Antibody variants against a Parcubacteria ASCH domain-containing protein

A phenylalanine sits in a loop among lysines and arginines on our target, an ASCH domain-containing protein from the Parcubacteria group. The binder is an antibody Fv, numbered sequentially along each chain. Every structure and effect described here is computed rather than measured.

Target: MLYKKPKNTDKYVWTNHVAGKMGYYRISESLVKRVVRFPKRVEKGIAPGTTACMQLAGSKKHPTEIWVMFQEVGKEPTSNPQFSIINYQQKKKIITAWRYPGISPIGEPIPIPDDILAEIELAQD

Starting antibody: VH: EVTLKESGPALVKPTQTLTLTCTFSGFSDSIDEDILGWIRQPPGKALEWLANIDWKNKKYYNPSLKNRLTISKDTSKNQVVLTMTNMDPVDTATYYCARLEDISRQVWGQGTMVTVSS VL: DIQMTQSPSSLSASVGDRVTITCLASEDIIYTVAWYQQKPGKAPKLLIYAANRLQSGVPSRFSGSGSGTDYTLTISSLQPEDFATYYCQQYDEFPWTFGGGTKVEIK

Each variant is compared with the parent sequence, the best design so far.

Can you work out how heavy-chain Ser30Val/Arg105Gly affects recognition of the target? Predicted recognition suffers badly. In the parent, Ser30 in CDR-H1 grazes target Asp10, while Arg105 in CDR-H3 forms a salt bridge with target Glu72. The variant cannot be placed reliably on the target, so the cause is unclear.

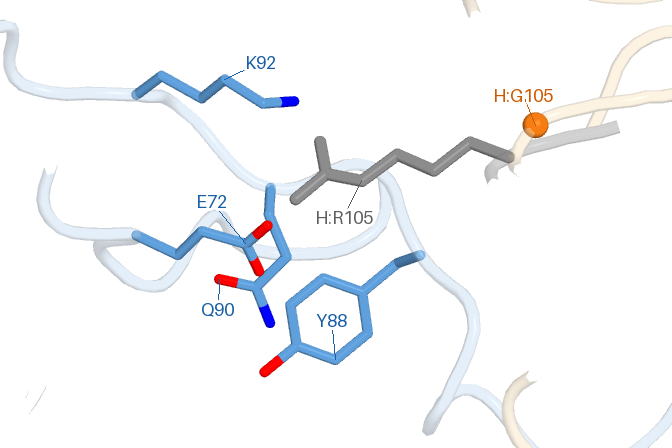
Heavy-chain Arg105Gly, with the old side chain gray, the new residue orange, and target residues including Glu72 and Lys92 blue. Throughout, dashed lines are the polar contacts of just the one model drawn; only those that persist from model to model count as bonds in the text.

What does heavy-chain Glu101Ala/Arg105Pro do to binding? It greatly weakens predicted binding, and no trustworthy complex emerges. These CDR-H3 changes remove the charges that pair with target Lys11 and Glu72. Proline may also distort the loop, but the effects cannot be separated.

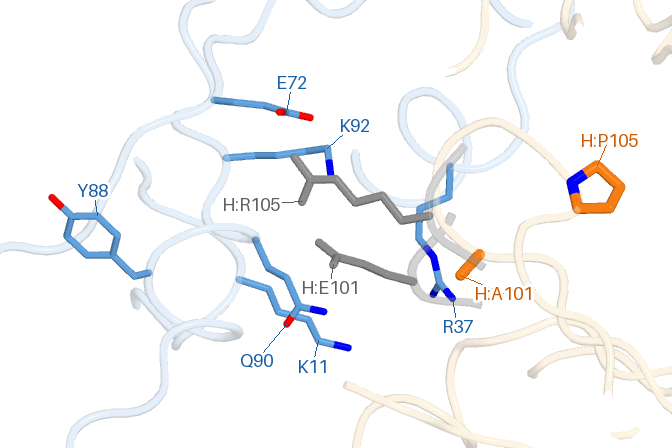
Heavy-chain Glu101Ala/Arg105Pro with target Lys11, Arg37, Glu72 and Lys92.

Relative to the parent sequence, would light-chain Tyr31Thr/Arg53Phe be expected to raise or lower binding? Raise it, the prediction says. In CDR-L1, Tyr31 rests against target Lys40, Arg41 and Ile106, whereas the smaller threonine hydrogen-bonds to the Lys40 backbone. In CDR-L2, Phe53 keeps the contact with target Val42 and adds Glu43. Either change could improve the fit along this strand, and both are carried forward.

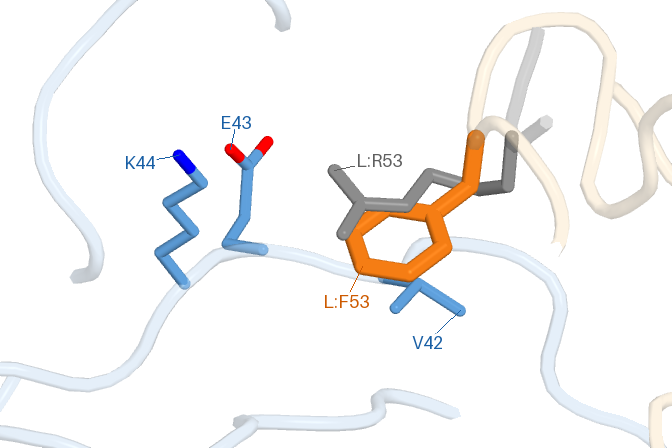
Light-chain Arg53Phe with target Val42, Glu43 and Lys44.

Does heavy-chain Trp55Leu/Asp102Leu hold the target more firmly than the parent does? No, it is predicted to hold far less firmly. Both original residues lie against target Arg37, and Asp102 pairs with target Lys92. Leucine offers these cations neither an aromatic face nor a negative charge, though without a dependable structure this explanation is tentative.

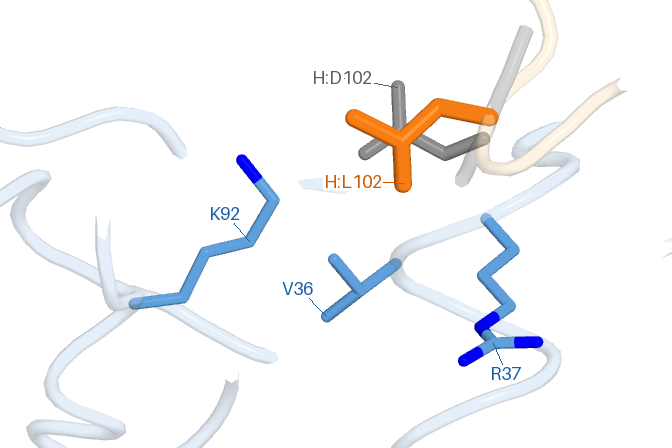
Heavy-chain Asp102Leu with target Val36, Arg37 and Lys92.

Is the heavy-chain Lys56Asp variant a weaker or stronger partner? Stronger, as modelled, and the change is kept. Lys56 in CDR-H2 only brushes target Ser30, and the aspartate has no stable partner. The antibody shifts, bringing heavy-chain Leu100 against target Phe38. Direct contacts at position 56 do not explain the gain, but a negative charge may better suit this basic surface.

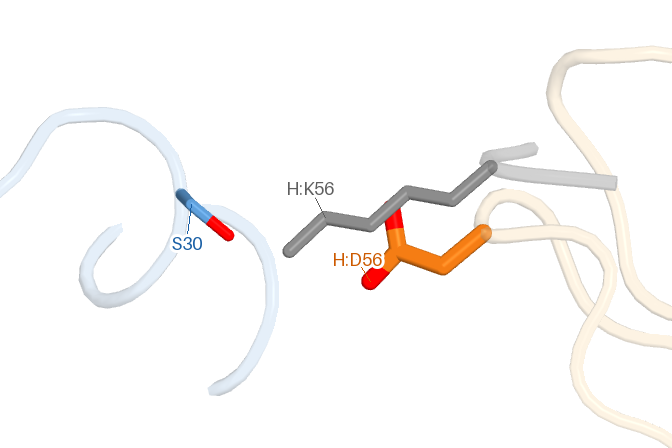
Heavy-chain Lys56Asp with target Ser30.

Does heavy-chain Ile103Tyr with light-chain Phe53Ile improve complementarity? No, predicted binding worsens sharply. Tyr103 retains the backbone hydrogen bond to target Arg37 and the contact with Phe38, while Ile53 keeps target Val42 but loses Glu43. The antibody moves, perhaps to accommodate the bulkier tyrosine, although either change could be responsible.

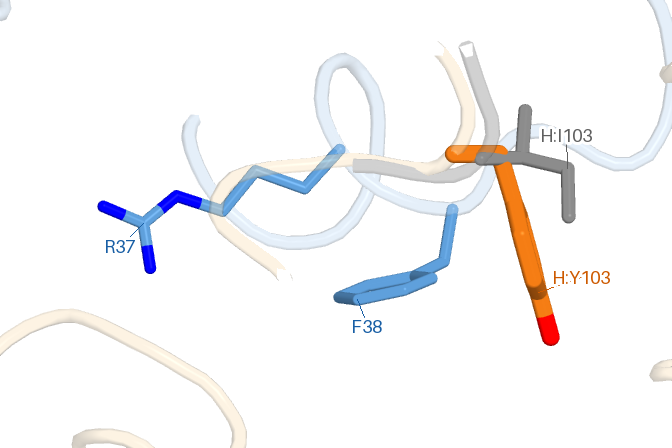
Heavy-chain Ile103Tyr with target Arg37 and Phe38.

How does heavy-chain Leu100Ser/Asp102Ser affect recognition? Computed recognition looks essentially the same, and the parent stays. Ser100 still touches target Phe38, and Ser102 still touches target Arg37 but lacks the salt bridge to Lys92. As the antibody resettles, heavy-chain Asp56 pairs with target Arg34, possibly offsetting that loss.

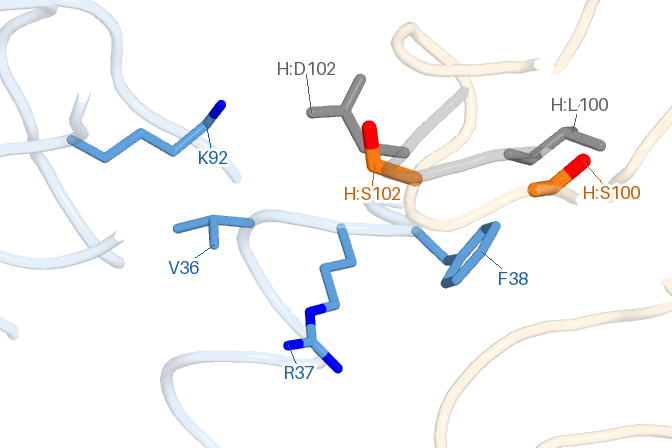
Heavy-chain Leu100Ser/Asp102Ser with target Arg37, Phe38 and Lys92.

What does heavy-chain Asp102Ser with light-chain Phe53Arg do to binding? It strengthens predicted binding, and both changes enter the parent. Ser102 again gives up target Lys92 while staying against Arg37, and the restored Arg53 touches target Val42 without Glu43. In the shifted complex, target Arg37 trades its salt bridge with heavy-chain Glu33 for one with heavy-chain Asp34 and gains a hydrogen bond to the heavy-chain Glu101 backbone. This rearrangement may explain the gain, which belongs to the pair.

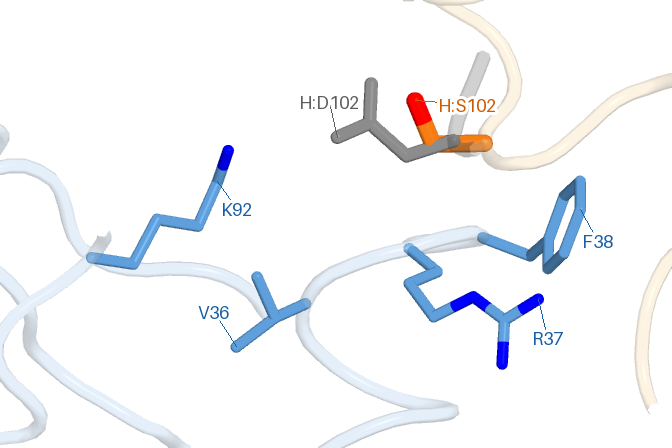
Heavy-chain Asp102Ser with target Arg37, Phe38 and Lys92.

Would heavy-chain Ile103Asp/Arg105Ser raise or lower binding? It is expected to lower it greatly. In the parent, Ile103 makes a backbone-to-backbone hydrogen bond with target Arg37, and Arg105 now hydrogen-bonds to target Gln89. The variant has no convincing placement. A charge beside the paired backbones may be costly to strip of water, but neither change is tested alone.

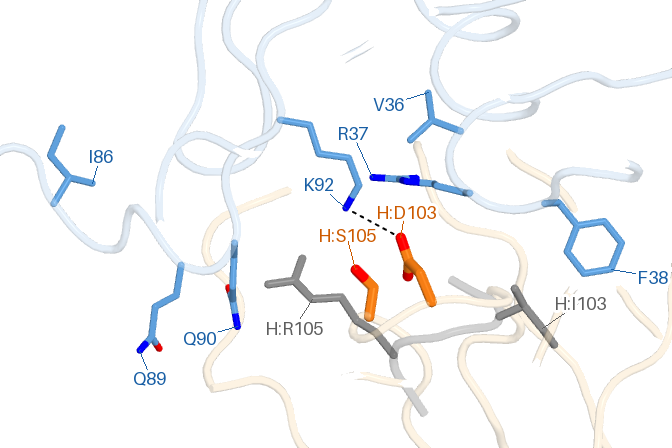
Heavy-chain Ile103Asp/Arg105Ser with target Arg37, Phe38 and Gln89.

Does heavy-chain Leu100Gly leave the target bound more firmly? No, much less firmly in the prediction. Leucine lies against target Phe38, whereas glycine makes no lasting contact and the antibody shifts. Since serine is tolerated here in an earlier pair, the trouble may be the complete loss of a side chain or the added flexibility.

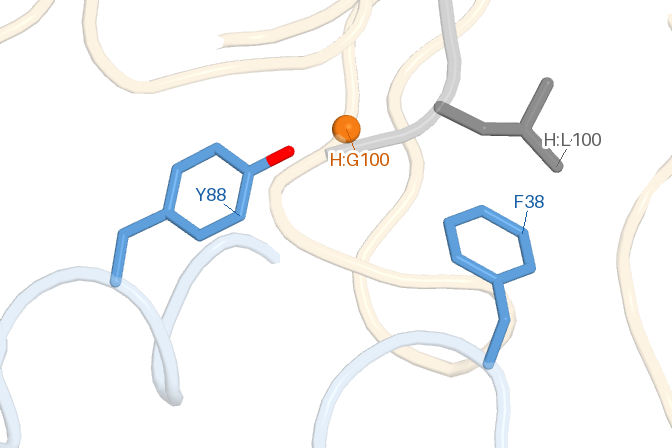
Heavy-chain Leu100Gly with target Phe38 and Tyr88.

Is heavy-chain Trp55Tyr/Leu100Ile a weaker or stronger partner? Neither, as predicted, so the parent stands. Tyrosine reproduces tryptophan's contacts with target Arg34 and Phe38, and isoleucine meets Phe38 as leucine does. Keeping one aromatic and one aliphatic side chain seems to preserve the fit.

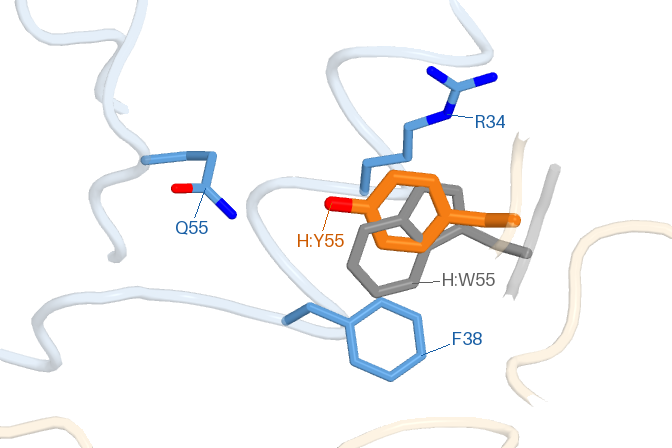
Heavy-chain Trp55Tyr with target Arg34, Phe38 and Gln55.

Does heavy-chain Glu101Leu improve complementarity? No, modelled binding is far worse. Leucine keeps the backbone hydrogen bond to target Arg37 but cannot form the salt bridge with target Lys11. New contacts elsewhere do not compensate, which suggests that this charge pair matters.

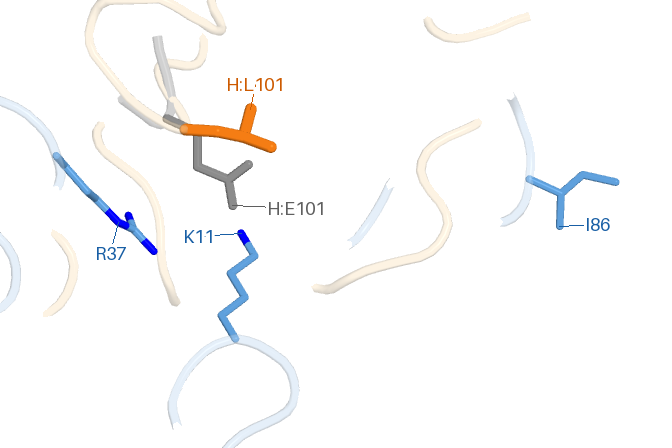
Heavy-chain Glu101Leu with target Lys11, Arg37 and Ile86.

What is the effect of heavy-chain Arg105Asn on recognition? Predicted recognition is about the same, and the parent keeps arginine. Asparagine loses the contact with target Gln89, while a shift lets heavy-chain Glu101 pair with target Arg37. Arginine thus seems dispensable here, and the earlier losses may reflect the particular replacements or their companion changes.

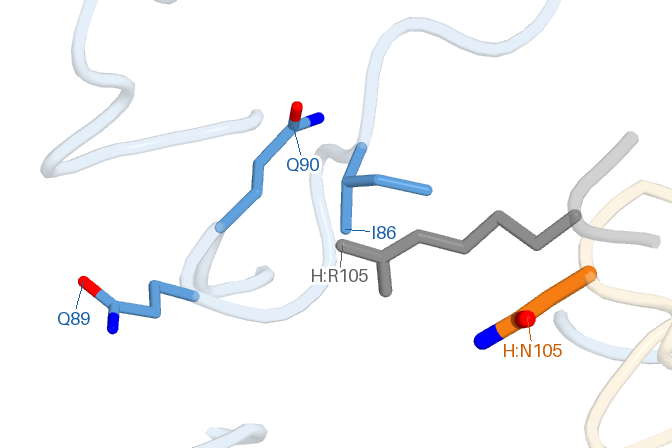
Heavy-chain Arg105Asn with target Ile86, Gln89 and Gln90.

What does heavy-chain Phe27Asp/Asp34Glu do to binding? It weakens predicted binding severely. In CDR-H1, position 27 loses a glancing contact with target Ile86. The longer Glu34 only skims target Lys11 and Arg37, and the Arg37 salt bridge returns to heavy-chain Glu33. The acid's reach may matter, or removing phenylalanine may unsettle the loop.

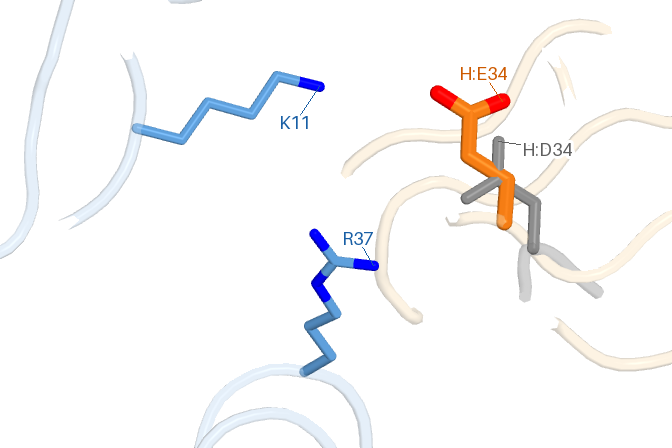
Heavy-chain Asp34Glu with target Lys11 and Arg37.

Would light-chain Thr31Tyr/Arg53Ile raise or lower binding? Lower it greatly, by the prediction. Tyrosine exchanges the hydrogen bond to the target Lys40 backbone for contacts with Arg41 and Ile106, while Ile53 still meets target Val42. The lost bond is a plausible cause, but Ile53 also appears in another poor variant and may contribute.

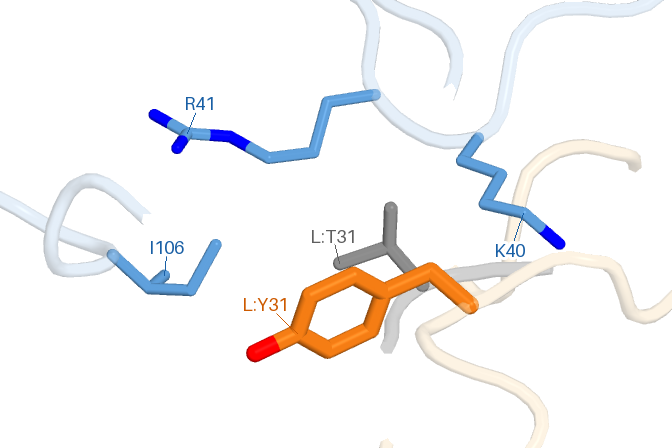
Light-chain Thr31Tyr with target Lys40, Arg41 and Ile106.

Does heavy-chain Glu101Asp with light-chain Ile30Lys hold the target more firmly? No, the computed hold is far weaker. Asp101 still pairs with target Lys11 and adds Lys92, but the antibody shifts and heavy-chain Asp34 loses its salt bridge to target Arg37. Lys30 keeps target Lys40 and Leu56 but loses Arg41. Either the shorter acid or a positive charge beside a basic strand could be at fault.

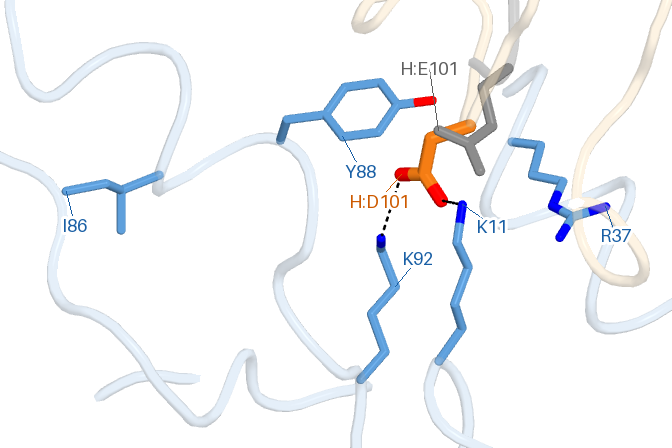
Heavy-chain Glu101Asp with target Lys11, Arg37 and Lys92.

The best design overall carries heavy-chain Lys56Asp/Asp102Ser and light-chain Tyr31Thr. It is predicted to bind far better than the starting antibody, with a confidently modelled interface.

Final antibody: VH: EVTLKESGPALVKPTQTLTLTCTFSGFSDSIDEDILGWIRQPPGKALEWLANIDWDNKKYYNPSLKNRLTISKDTSKNQVVLTMTNMDPVDTATYYCARLESISRQVWGQGTMVTVSS VL: DIQMTQSPSSLSASVGDRVTITCLASEDIITTVAWYQQKPGKAPKLLIYAANRLQSGVPSRFSGSGSGTDYTLTISSLQPEDFATYYCQQYDEFPWTFGGGTKVEIK

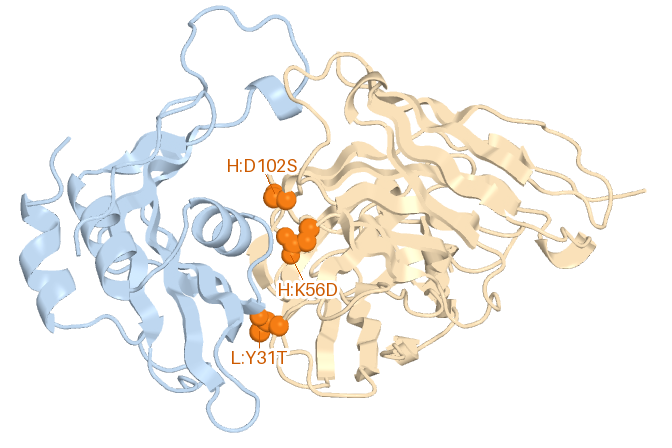
The final complex, with the target pale blue, the binder pale orange and side chains that differ from the start as orange spheres.

The predictions favor a binder that meets this target's positive charges with well-placed acids: heavy-chain Glu101 at target Lys11, heavy-chain Asp34 at Arg37, heavy-chain Asp56 at Arg34 and light-chain Asp92 at Lys40. Single changes support Glu101 and Asp56 most directly. Not every salt bridge is needed, since serine serves at heavy-chain 102 and asparagine is tolerated at 105.

Around target Phe38, they favor an aromatic residue at heavy-chain 55 and leucine or isoleucine at 100, with heavy-chain Ile103 bonded to the target Arg37 backbone. Along the target strand from Lys40 to Val42, they favor nonpolar Ile30, small polar Thr31 and Arg53 on the light chain. They argue against glycine at heavy-chain 100 and against removing the charge at 101. Less certainly, because the evidence comes from pairs, they also discourage tyrosine or aspartate at heavy-chain 103, lysine at light-chain 30 and isoleucine at light-chain 53.